Biochemist: The target is an Lrp/AsnC family transcriptional regulator from the TACK group, with this sequence: MVEAFIFIVAEPNKIDKVGTEVRKIENVKEAYAVTGEFDIVIKVEAKDFSELSKVVKDKLLNIAGVVKTTTSVVIERY

The starting binder is a nanobody, numbered sequentially along its chain: EVQLVESGGGLVQPGGSLRLSCAASGFISDKDIMSWVRQAPGKGLEWVSYIVEKYRYTNYADSVKGRFTISRDNSKNTLYLQMNSLRAEDTASYYCARFGVYYDGDIVWGQGTLVTVSS

Backbone model:
Amino acid sequence: MVEAFIFIVAEPNKIDKVGTEVRKIENVKEAYAVTGEFDIVIKVEAKDFSELSKVVKDKLLNIAGVVKTTTSVVIERY
Amino acid sequence: EVQLVESGGGLVQPGGSLRLSCAASGFISDKDIMSWVRQAPGKGLEWVSYIVEKYRYTNYADSVKGRFTISRDNSKNTLYLQMNSLRAEDTASYYCARFGVYYDGDIVWGQGTLVTVSS
């Protein structure tokens, strides 16, 4: 089991569309629109790094309006 | 473009040791997740171990804890797997893999090196 936070930059005026589309992805457990350098932050779960890679490459990056993503894999919970 | 080349596989008796190496060409960040992944004959992929050098964090599958040690030499762009107390069930093709933080979820794979543990 791998947990990650994925930080998404979206095109102007497409943040809500991107947010709606990411929620459709089974791996996405939480999704938030945020202020700052990123537009949307999601928490994802995958069984391994191969599945996590497919979520980013095959699902997230194919959503119209996604400009780039940054994936932060959880290594420790406090 | 990052390329990964594994070496060090071979035939070894049960209880023996091998050290696998993975030489990288191209840039590997100390924030990247560098992994050893194995595939036993007729089986799926098993993540054996991974390391994130910046955080000095290592992780091991339960099946190899205490027997295998992952390490990384950033100055040589090389990942290692020291395998001790080898068992027949460790027989597999061993792959080096990089999951990059800044590369949109890409995994770079090596071509693999075969480890055979047999009496």
């Amino acid at each position: 089991m791998v947990e990650a936070f994925i930080f998404i930059v979206a095109e102007p005026n497409k943040i809500d569309k991107v947010g709606t589309e990411v929620r459709k992805i089974e791996n996405v457990k939480e999704a938030y629109a945020v202020t700052g350098e990123f537009d949307i932050v999601i928490k994802v779960e995958a069984k391994d790094f191969s599945e996590l890679s497919k979520v980013v490459k095959d699902k997230l990056l194919n959503i119209a309006g996604v400009v780039k993503t940054t994936t932060s894999v959880v290594i420790e919970r406090y | 473009e990052v390329q990964l080349v594994e070496s060090g596989g071979g035939l070894v008796q049960p209880g023996g040791s091998l050290r696998l190496s993975c030489a990288a060409s191209g840039f590997i960040s100390d924030k990247d997740i560098m992994s050893w992944v194995r595939q036993a004959p007729g089986k799926g992929l098993e993540w054996v171990s991974y390391i994130v050098e910046k955080y000095r964090y290592t992780n091991y599958a339960d099946s190899v804890k205490g027997r295998f040690t992952i390490s990384r030499d950033n100055s040589k762009n090389t990942l290692y797997l020291q395998m001790n107390s080898l068992r027949a069930e460790d027989t597999a093709s061993y792959y080096c893999a990089r999951f990059g933080v800044y590369y949109d979820g890409d995994i770079v794979w090596g071509q693999g090196t075969l480890v055979t543990v047999s009496s």

Structural biologist: However plausible, the structures and binding effects here are all computed, not measured.

Biochemist: The first trial is p.Phe99Leu + p.Asp106Gln, in the binder's CDR3 loop. Phe99 rests against target Phe49, Leu52, Ser53 and Thr71, while Asp106 forms a salt bridge with target Lys57. Is binding tighter or looser?

Structural biologist: Looser, by prediction, so the starting design remains our baseline. Leu99 reaches only Phe49, and Gln106 touches Lys57 without the charge pairing. Either loss could be responsible.

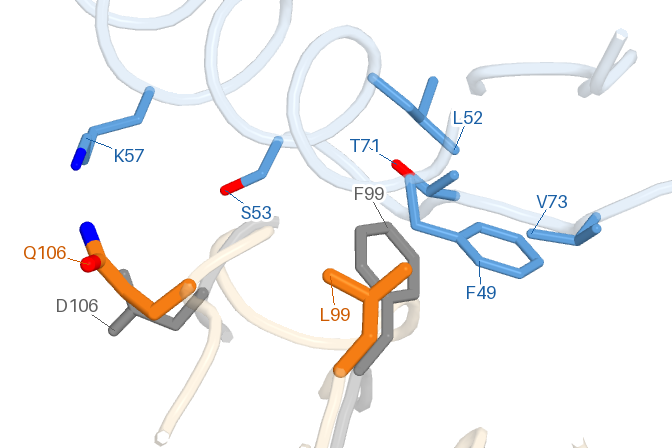
The p.Phe99Leu + p.Asp106Gln sites with target Phe49, Leu52, Ser53, Lys57 and Thr71; old side chains are gray, new ones orange and target residues blue. In every panel, a dashed line is a polar contact in that particular model; the text counts only contacts that most of the models share.

Biochemist: Is p.Asp106Glu, which lengthens the acidic partner of target Lys57, likely to hurt the interaction?

Structural biologist: No, predicted binding stays about the same, and the baseline stands. Glu106 only grazes target Ser53 and Lys57, which suggests the salt bridge contributes little.

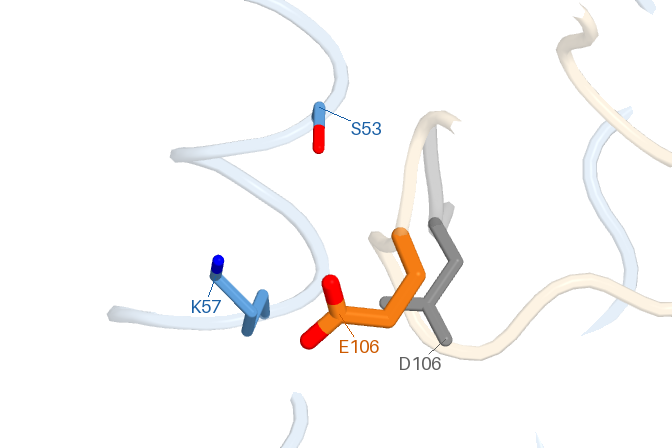
The p.Asp106Glu site with target Ser53 and Lys57.

Biochemist: Take p.Tyr57Leu + p.Val101Thr + p.Gly105Asn. Tyr57 in CDR2 lies against target Ile75, Val101 brushes target Thr70 and Thr71, and the Gly105 backbone hydrogen-bonds to target Ser53. Does the combination favour binding or disfavour it?

Structural biologist: It strongly disfavours it in the prediction. The binder cannot be placed reliably, so there are no new contacts to interpret and no single mutation to blame.

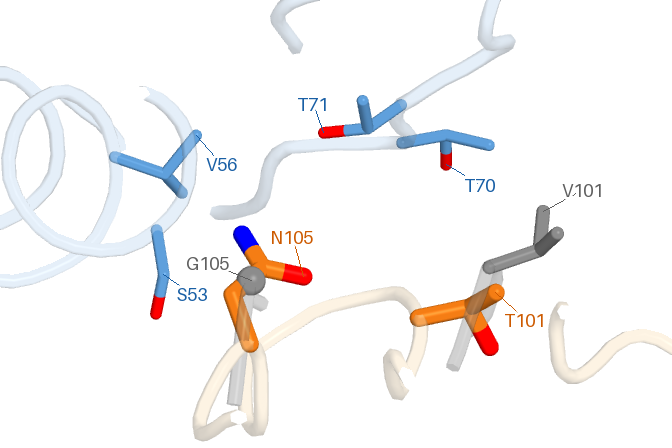
The p.Val101Thr + p.Gly105Asn sites with target Ser53, Val56, Thr70 and Thr71.

Biochemist: Asp104 in CDR3 touches Leu61 in a target helix. Does p.Asp104Tyr bind more tightly or more loosely than the baseline?

Structural biologist: More loosely, as modelled. Tyr104 still meets Leu61. Binder Tyr103 even gains contact with target Lys68 and a backbone hydrogen bond to Thr69, while binder Ile107 reaches target Ser50. These added contacts don't explain the decline.

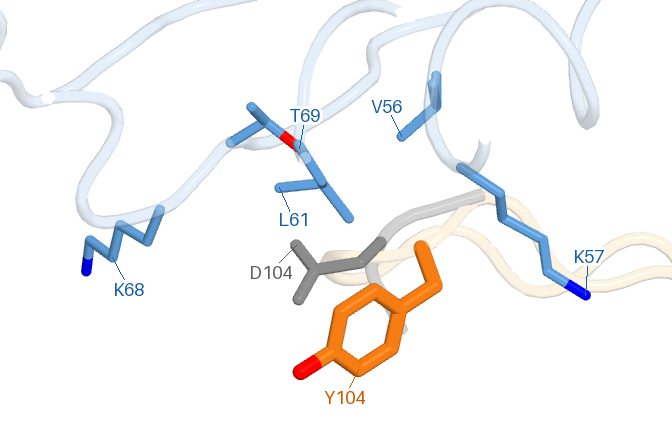
The p.Asp104Tyr site with target Leu61, Lys68 and Thr69.

Biochemist: Next is p.Ile33Pro + p.Phe99Leu + p.Gly105Ala. Ile33 in CDR1 contacts target Phe49 and Val73, Phe99 spans the target's Phe49 helix and Thr71 strand, and Gly105 bonds to target Ser53. Is this likely to hurt?

Structural biologist: Yes, predicted binding is far weaker, and no dependable arrangement of the complex emerges. Lost packing or altered loop shape might contribute, but the mutations can't be separated here.

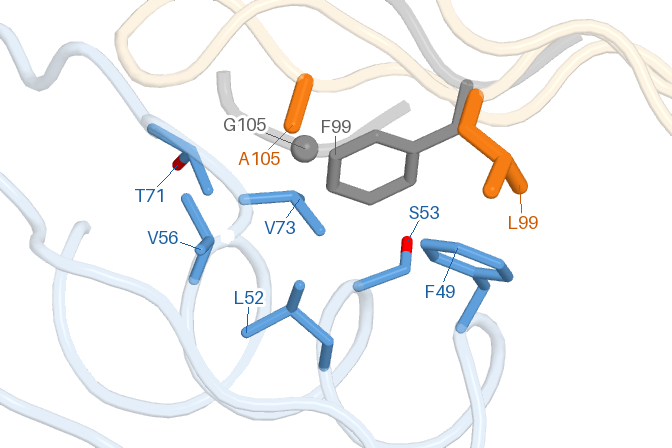
The p.Phe99Leu + p.Gly105Ala sites, laid onto the earlier design's pose, with target Phe49, Leu52, Ser53, Val56 and Thr71.

Biochemist: With p.Ile33Val + p.Phe99Leu, both of those binder side chains beside target Phe49 shrink but stay hydrophobic. Does that favour binding?

Structural biologist: It is predicted to disfavour it. Val33 preserves the contacts with target Phe49 and Val73, whereas Leu99 again loses Leu52, Ser53 and Thr71. That makes position 99 the likelier cause, without isolating it.

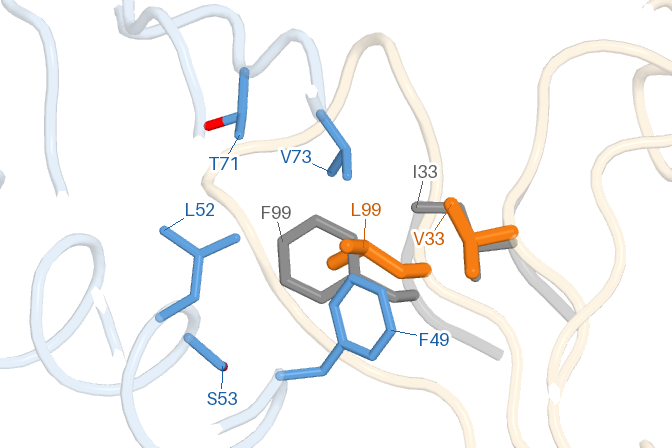
The p.Ile33Val + p.Phe99Leu sites with target Phe49, Leu52, Ser53, Thr71 and Val73.

Biochemist: Ile107 in CDR3 sits against target Phe49 and Ser53. Does p.Ile107Thr tighten or loosen binding?

Structural biologist: It loosens predicted binding greatly, leaving the binder's position uncertain. Threonine is smaller and more polar, so I infer that the Phe49 ring needs more hydrophobic cover here. The starting design is still the baseline.

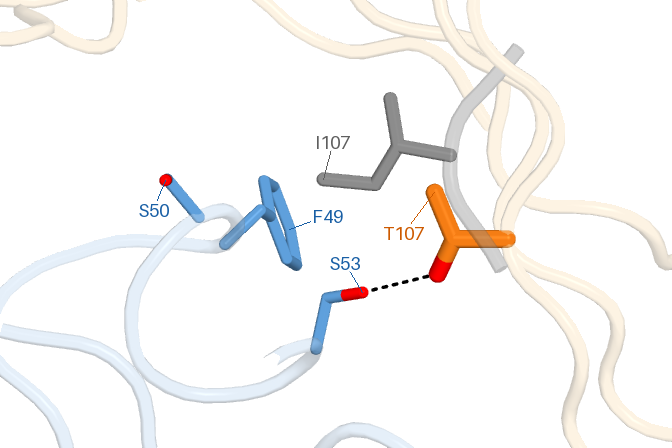
The p.Ile107Thr site with target Phe49, Ser50 and Ser53.

Biochemist: Consider p.Ile33Pro + p.Asp106Glu + p.Ile107Leu. It replaces the isoleucines touching target Phe49 and the aspartate paired with target Lys57. Is it likely to hurt?

Structural biologist: No, it is predicted to help, and it becomes the baseline. Pro33 keeps target Phe49 but loses Val73, Glu106 merely skims Ser53 and Lys57, and Leu107 keeps Phe49 while trading Ser53 for Ser50. Since p.Asp106Glu alone changes little, proline may be steadying CDR1 or leucine fitting the helix better, though neither is tested alone.

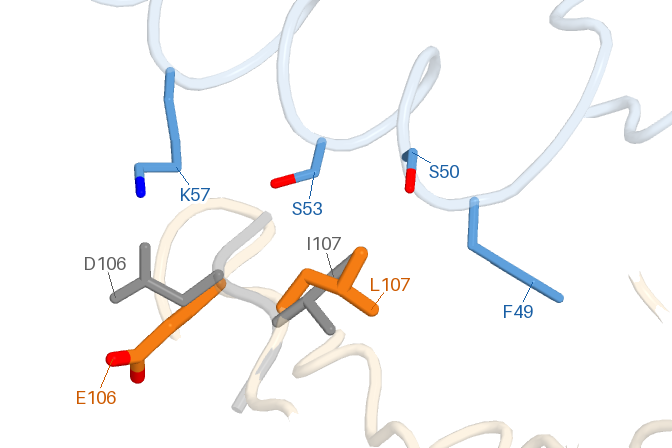
The p.Asp106Glu + p.Ile107Leu sites with target Phe49, Ser50, Ser53 and Lys57.

Biochemist: On that baseline comes p.Arg56Asn + p.Asp104Asn. Arg56 in CDR2 has no consistent target contact. Asp104 touches target Leu61 and now hydrogen-bonds to Thr69, including its backbone. Is binding favoured or disfavoured?

Structural biologist: Favoured, in the prediction, and both mutations carry forward. Asn104 retains the same contacts, and Asn56 still has no regular partner, so contacts don't explain the gain. A neutral amide may be easier to bury beside Leu61, but either mutation could matter.

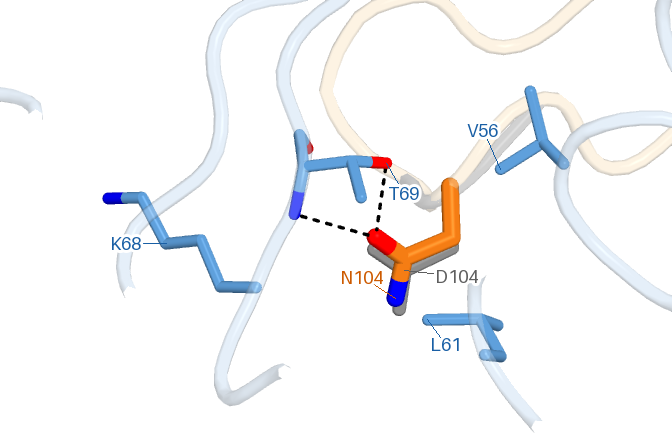
The p.Asp104Asn site with target Val56, Leu61, Lys68 and Thr69.

Biochemist: Tyr103 in CDR3 makes no lasting contact with the target. Does p.Tyr103Asp bind more tightly or more loosely?

Structural biologist: More tightly, as computed, so it joins the baseline. Asp103 has no stable contact to account for this either. Longer-range attraction to target lysines, or simply better suitability to water, is possible.

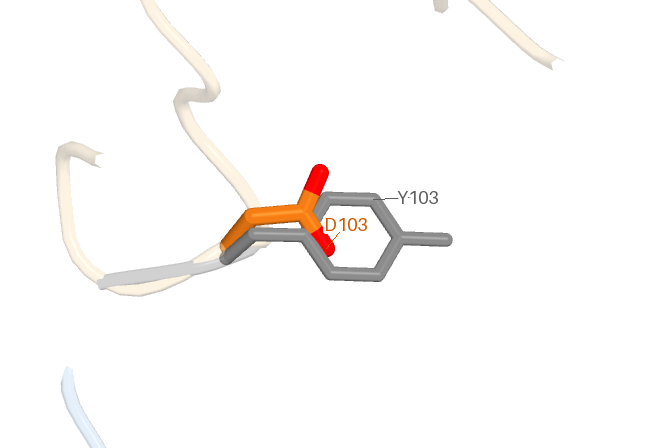
The p.Tyr103Asp site, with no target residue close enough to be drawn.

Biochemist: Binder Gly105 meets target Ser53 through a backbone hydrogen bond. Is adding a side chain with p.Gly105Leu likely to hurt?

Structural biologist: Yes, predicted binding falls sharply. Leu105 keeps that bond and presses against target Leu52, Ser53, Val56 and Thr71. However, binder Phe99 loses Leu52 and Thr71, and binder Leu107 loses target Ser50. A side chain here seems to crowd out useful packing, consistent with the earlier combinations containing alanine or asparagine.

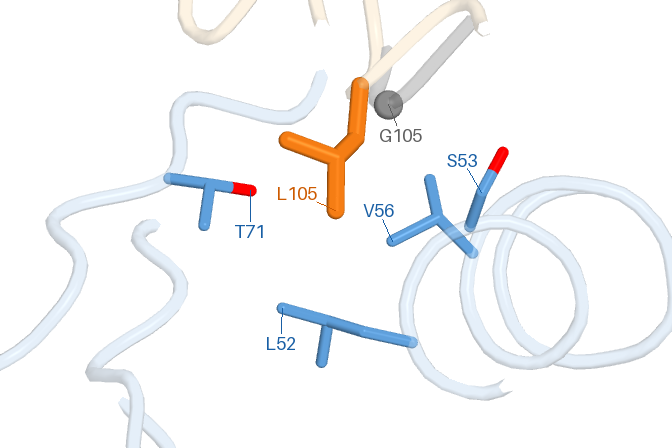
The p.Gly105Leu site with target Leu52, Ser53, Val56 and Thr71.

Biochemist: Then p.Phe99Leu + p.Leu107Tyr removes the ring spanning target Phe49 and Thr71, and adds one where Leu107 meets target Phe49 and Ser50. Does that favour binding?

Structural biologist: It heavily disfavours modelled binding. Tyr107 touches target Phe49, Ser50 and Ser53, but Leu99 retains only Phe49, and the binder's framework Trp47 loses target Asp48, Phe49 and Ser50. The bulky tyrosine may wedge the framework away.

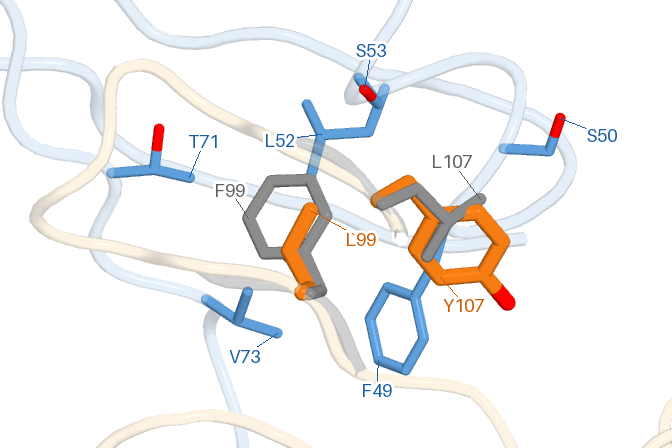
The p.Phe99Leu + p.Leu107Tyr sites with target Phe49, Ser50, Leu52, Ser53 and Thr71.

Biochemist: What about p.Phe99Ser + p.Asn104Pro, replacing that same ring and the amide beside target Leu61 and Thr69? Tighter or looser?

Structural biologist: Much looser by prediction, with no trustworthy placement. Serine offers little hydrophobic surface, and proline restricts the backbone and cannot donate hydrogen bonds. Either could undermine CDR3.

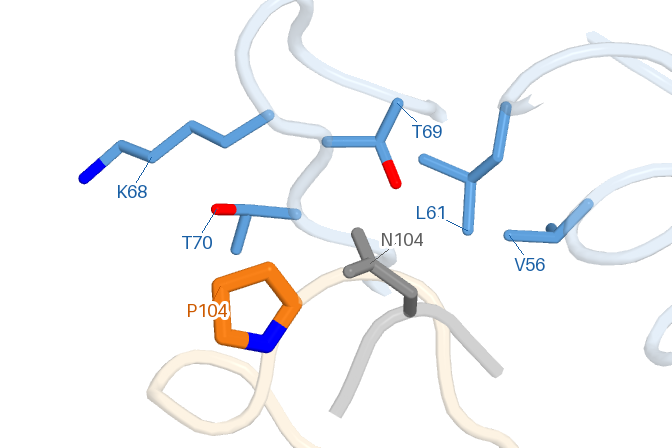
The p.Asn104Pro site with target Leu61, Lys68, Thr69 and Thr70.

Biochemist: In CDR2, Tyr50 leans on target Phe49, and Tyr57 on target Ile75. Is p.Tyr50Lys + p.Tyr57Ser likely to hurt?

Structural biologist: Yes, it is expected to hurt badly, and the complex has no reliable geometry. Charged or small polar side chains probably suit those hydrophobic partners poorly, though I can't divide the blame.

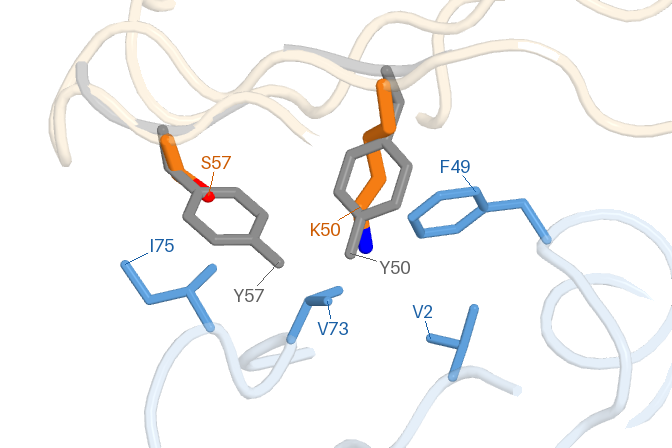
The p.Tyr50Lys + p.Tyr57Ser sites, laid onto the earlier design's pose, with target Val2, Phe49, Val73 and Ile75.

Biochemist: With p.Tyr50Gln + p.Tyr57Glu + p.Phe99Leu, those same tyrosines change along with the CDR3 ring beside target Phe49. Is binding favoured or disfavoured?

Structural biologist: Strongly disfavoured, the prediction says. Again the placement is too uncertain to read contacts. Stripping aromatic cover from target Phe49 and Ile75 is a plausible collective cause.

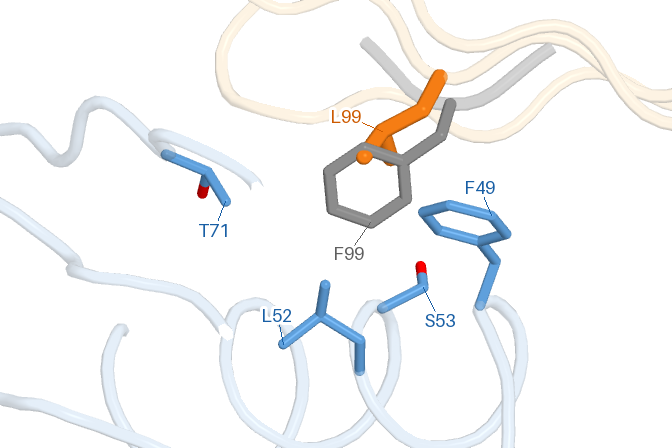
The p.Phe99Leu site, laid onto the earlier design's pose, with target Phe49, Leu52, Ser53 and Thr71.

Biochemist: And p.Phe99Leu alone? In the baseline, Phe99 still touches target Phe49, Leu52, Ser53 and Thr71. Is binding tighter or looser?

Structural biologist: Looser, as predicted, so phenylalanine stays. Leu99 keeps only Phe49. With the mutation isolated, hydrophobic character appears insufficient: the ring's reach from helix to strand probably matters.

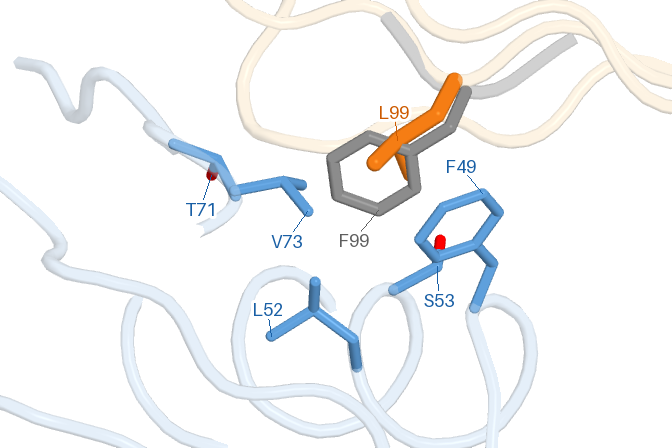
The p.Phe99Leu site with target Phe49, Leu52, Ser53, Thr71 and Val73.

Biochemist: Which design comes out best overall?

Structural biologist: The one carrying p.Ile33Pro + p.Arg56Asn + p.Tyr103Asp + p.Asp104Asn + p.Asp106Glu + p.Ile107Leu. It is predicted to bind far better than the start, with a confidently modelled interface. Its sequence is: EVQLVESGGGLVQPGGSLRLSCAASGFISDKDPMSWVRQAPGKGLEWVSYIVEKYNYTNYADSVKGRFTISRDNSKNTLYLQMNSLRAEDTASYYCARFGVYDNGELVWGQGTLVTVSS

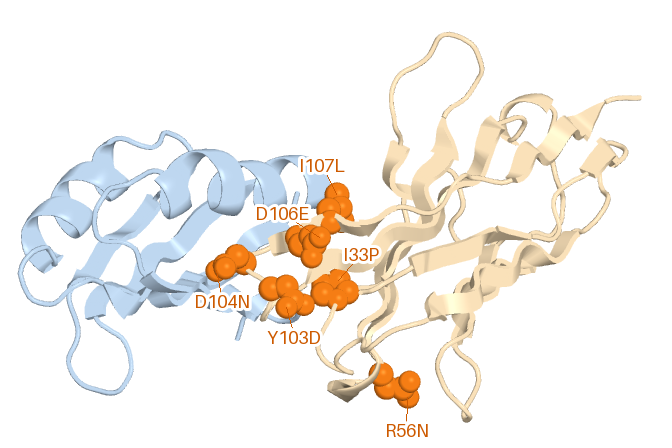
The whole final complex, with the target pale blue, the binder pale orange and side chains that differ from the start as orange spheres.

Biochemist: So what does this target want from a binder?

Structural biologist: The predictions favour hydrophobic cover around target Phe49, supplied by binder Pro33, Trp47, Tyr50, Phe99 and Leu107. Position 99 does best with phenylalanine, and 107 with a medium aliphatic side chain. Binder Tyr55 and Tyr57 add aromatic cover for target Ile75.

Along CDR3, they favour glycine at 105 against target Ser53, and a compact hydrogen-bonding residue such as asparagine at 104 beside target Leu61 and Thr69. In the final model, binder Val101 also pairs backbones with target Thr71, and binder Tyr102 rests on target Thr70. Aspartate is preferred to tyrosine at 103 despite lacking a steady contact, while the salt bridge to target Lys57 looks dispensable.

They argue against shrinking Phe99, adding a side chain at 105, or putting tyrosine at 104 or threonine at 107. From combinations only, they also discourage proline at 104, tyrosine at 107, and replacing Tyr50 or Tyr57. Above all, they favour preserving the packing around target Phe49 over adding contacts that displace it.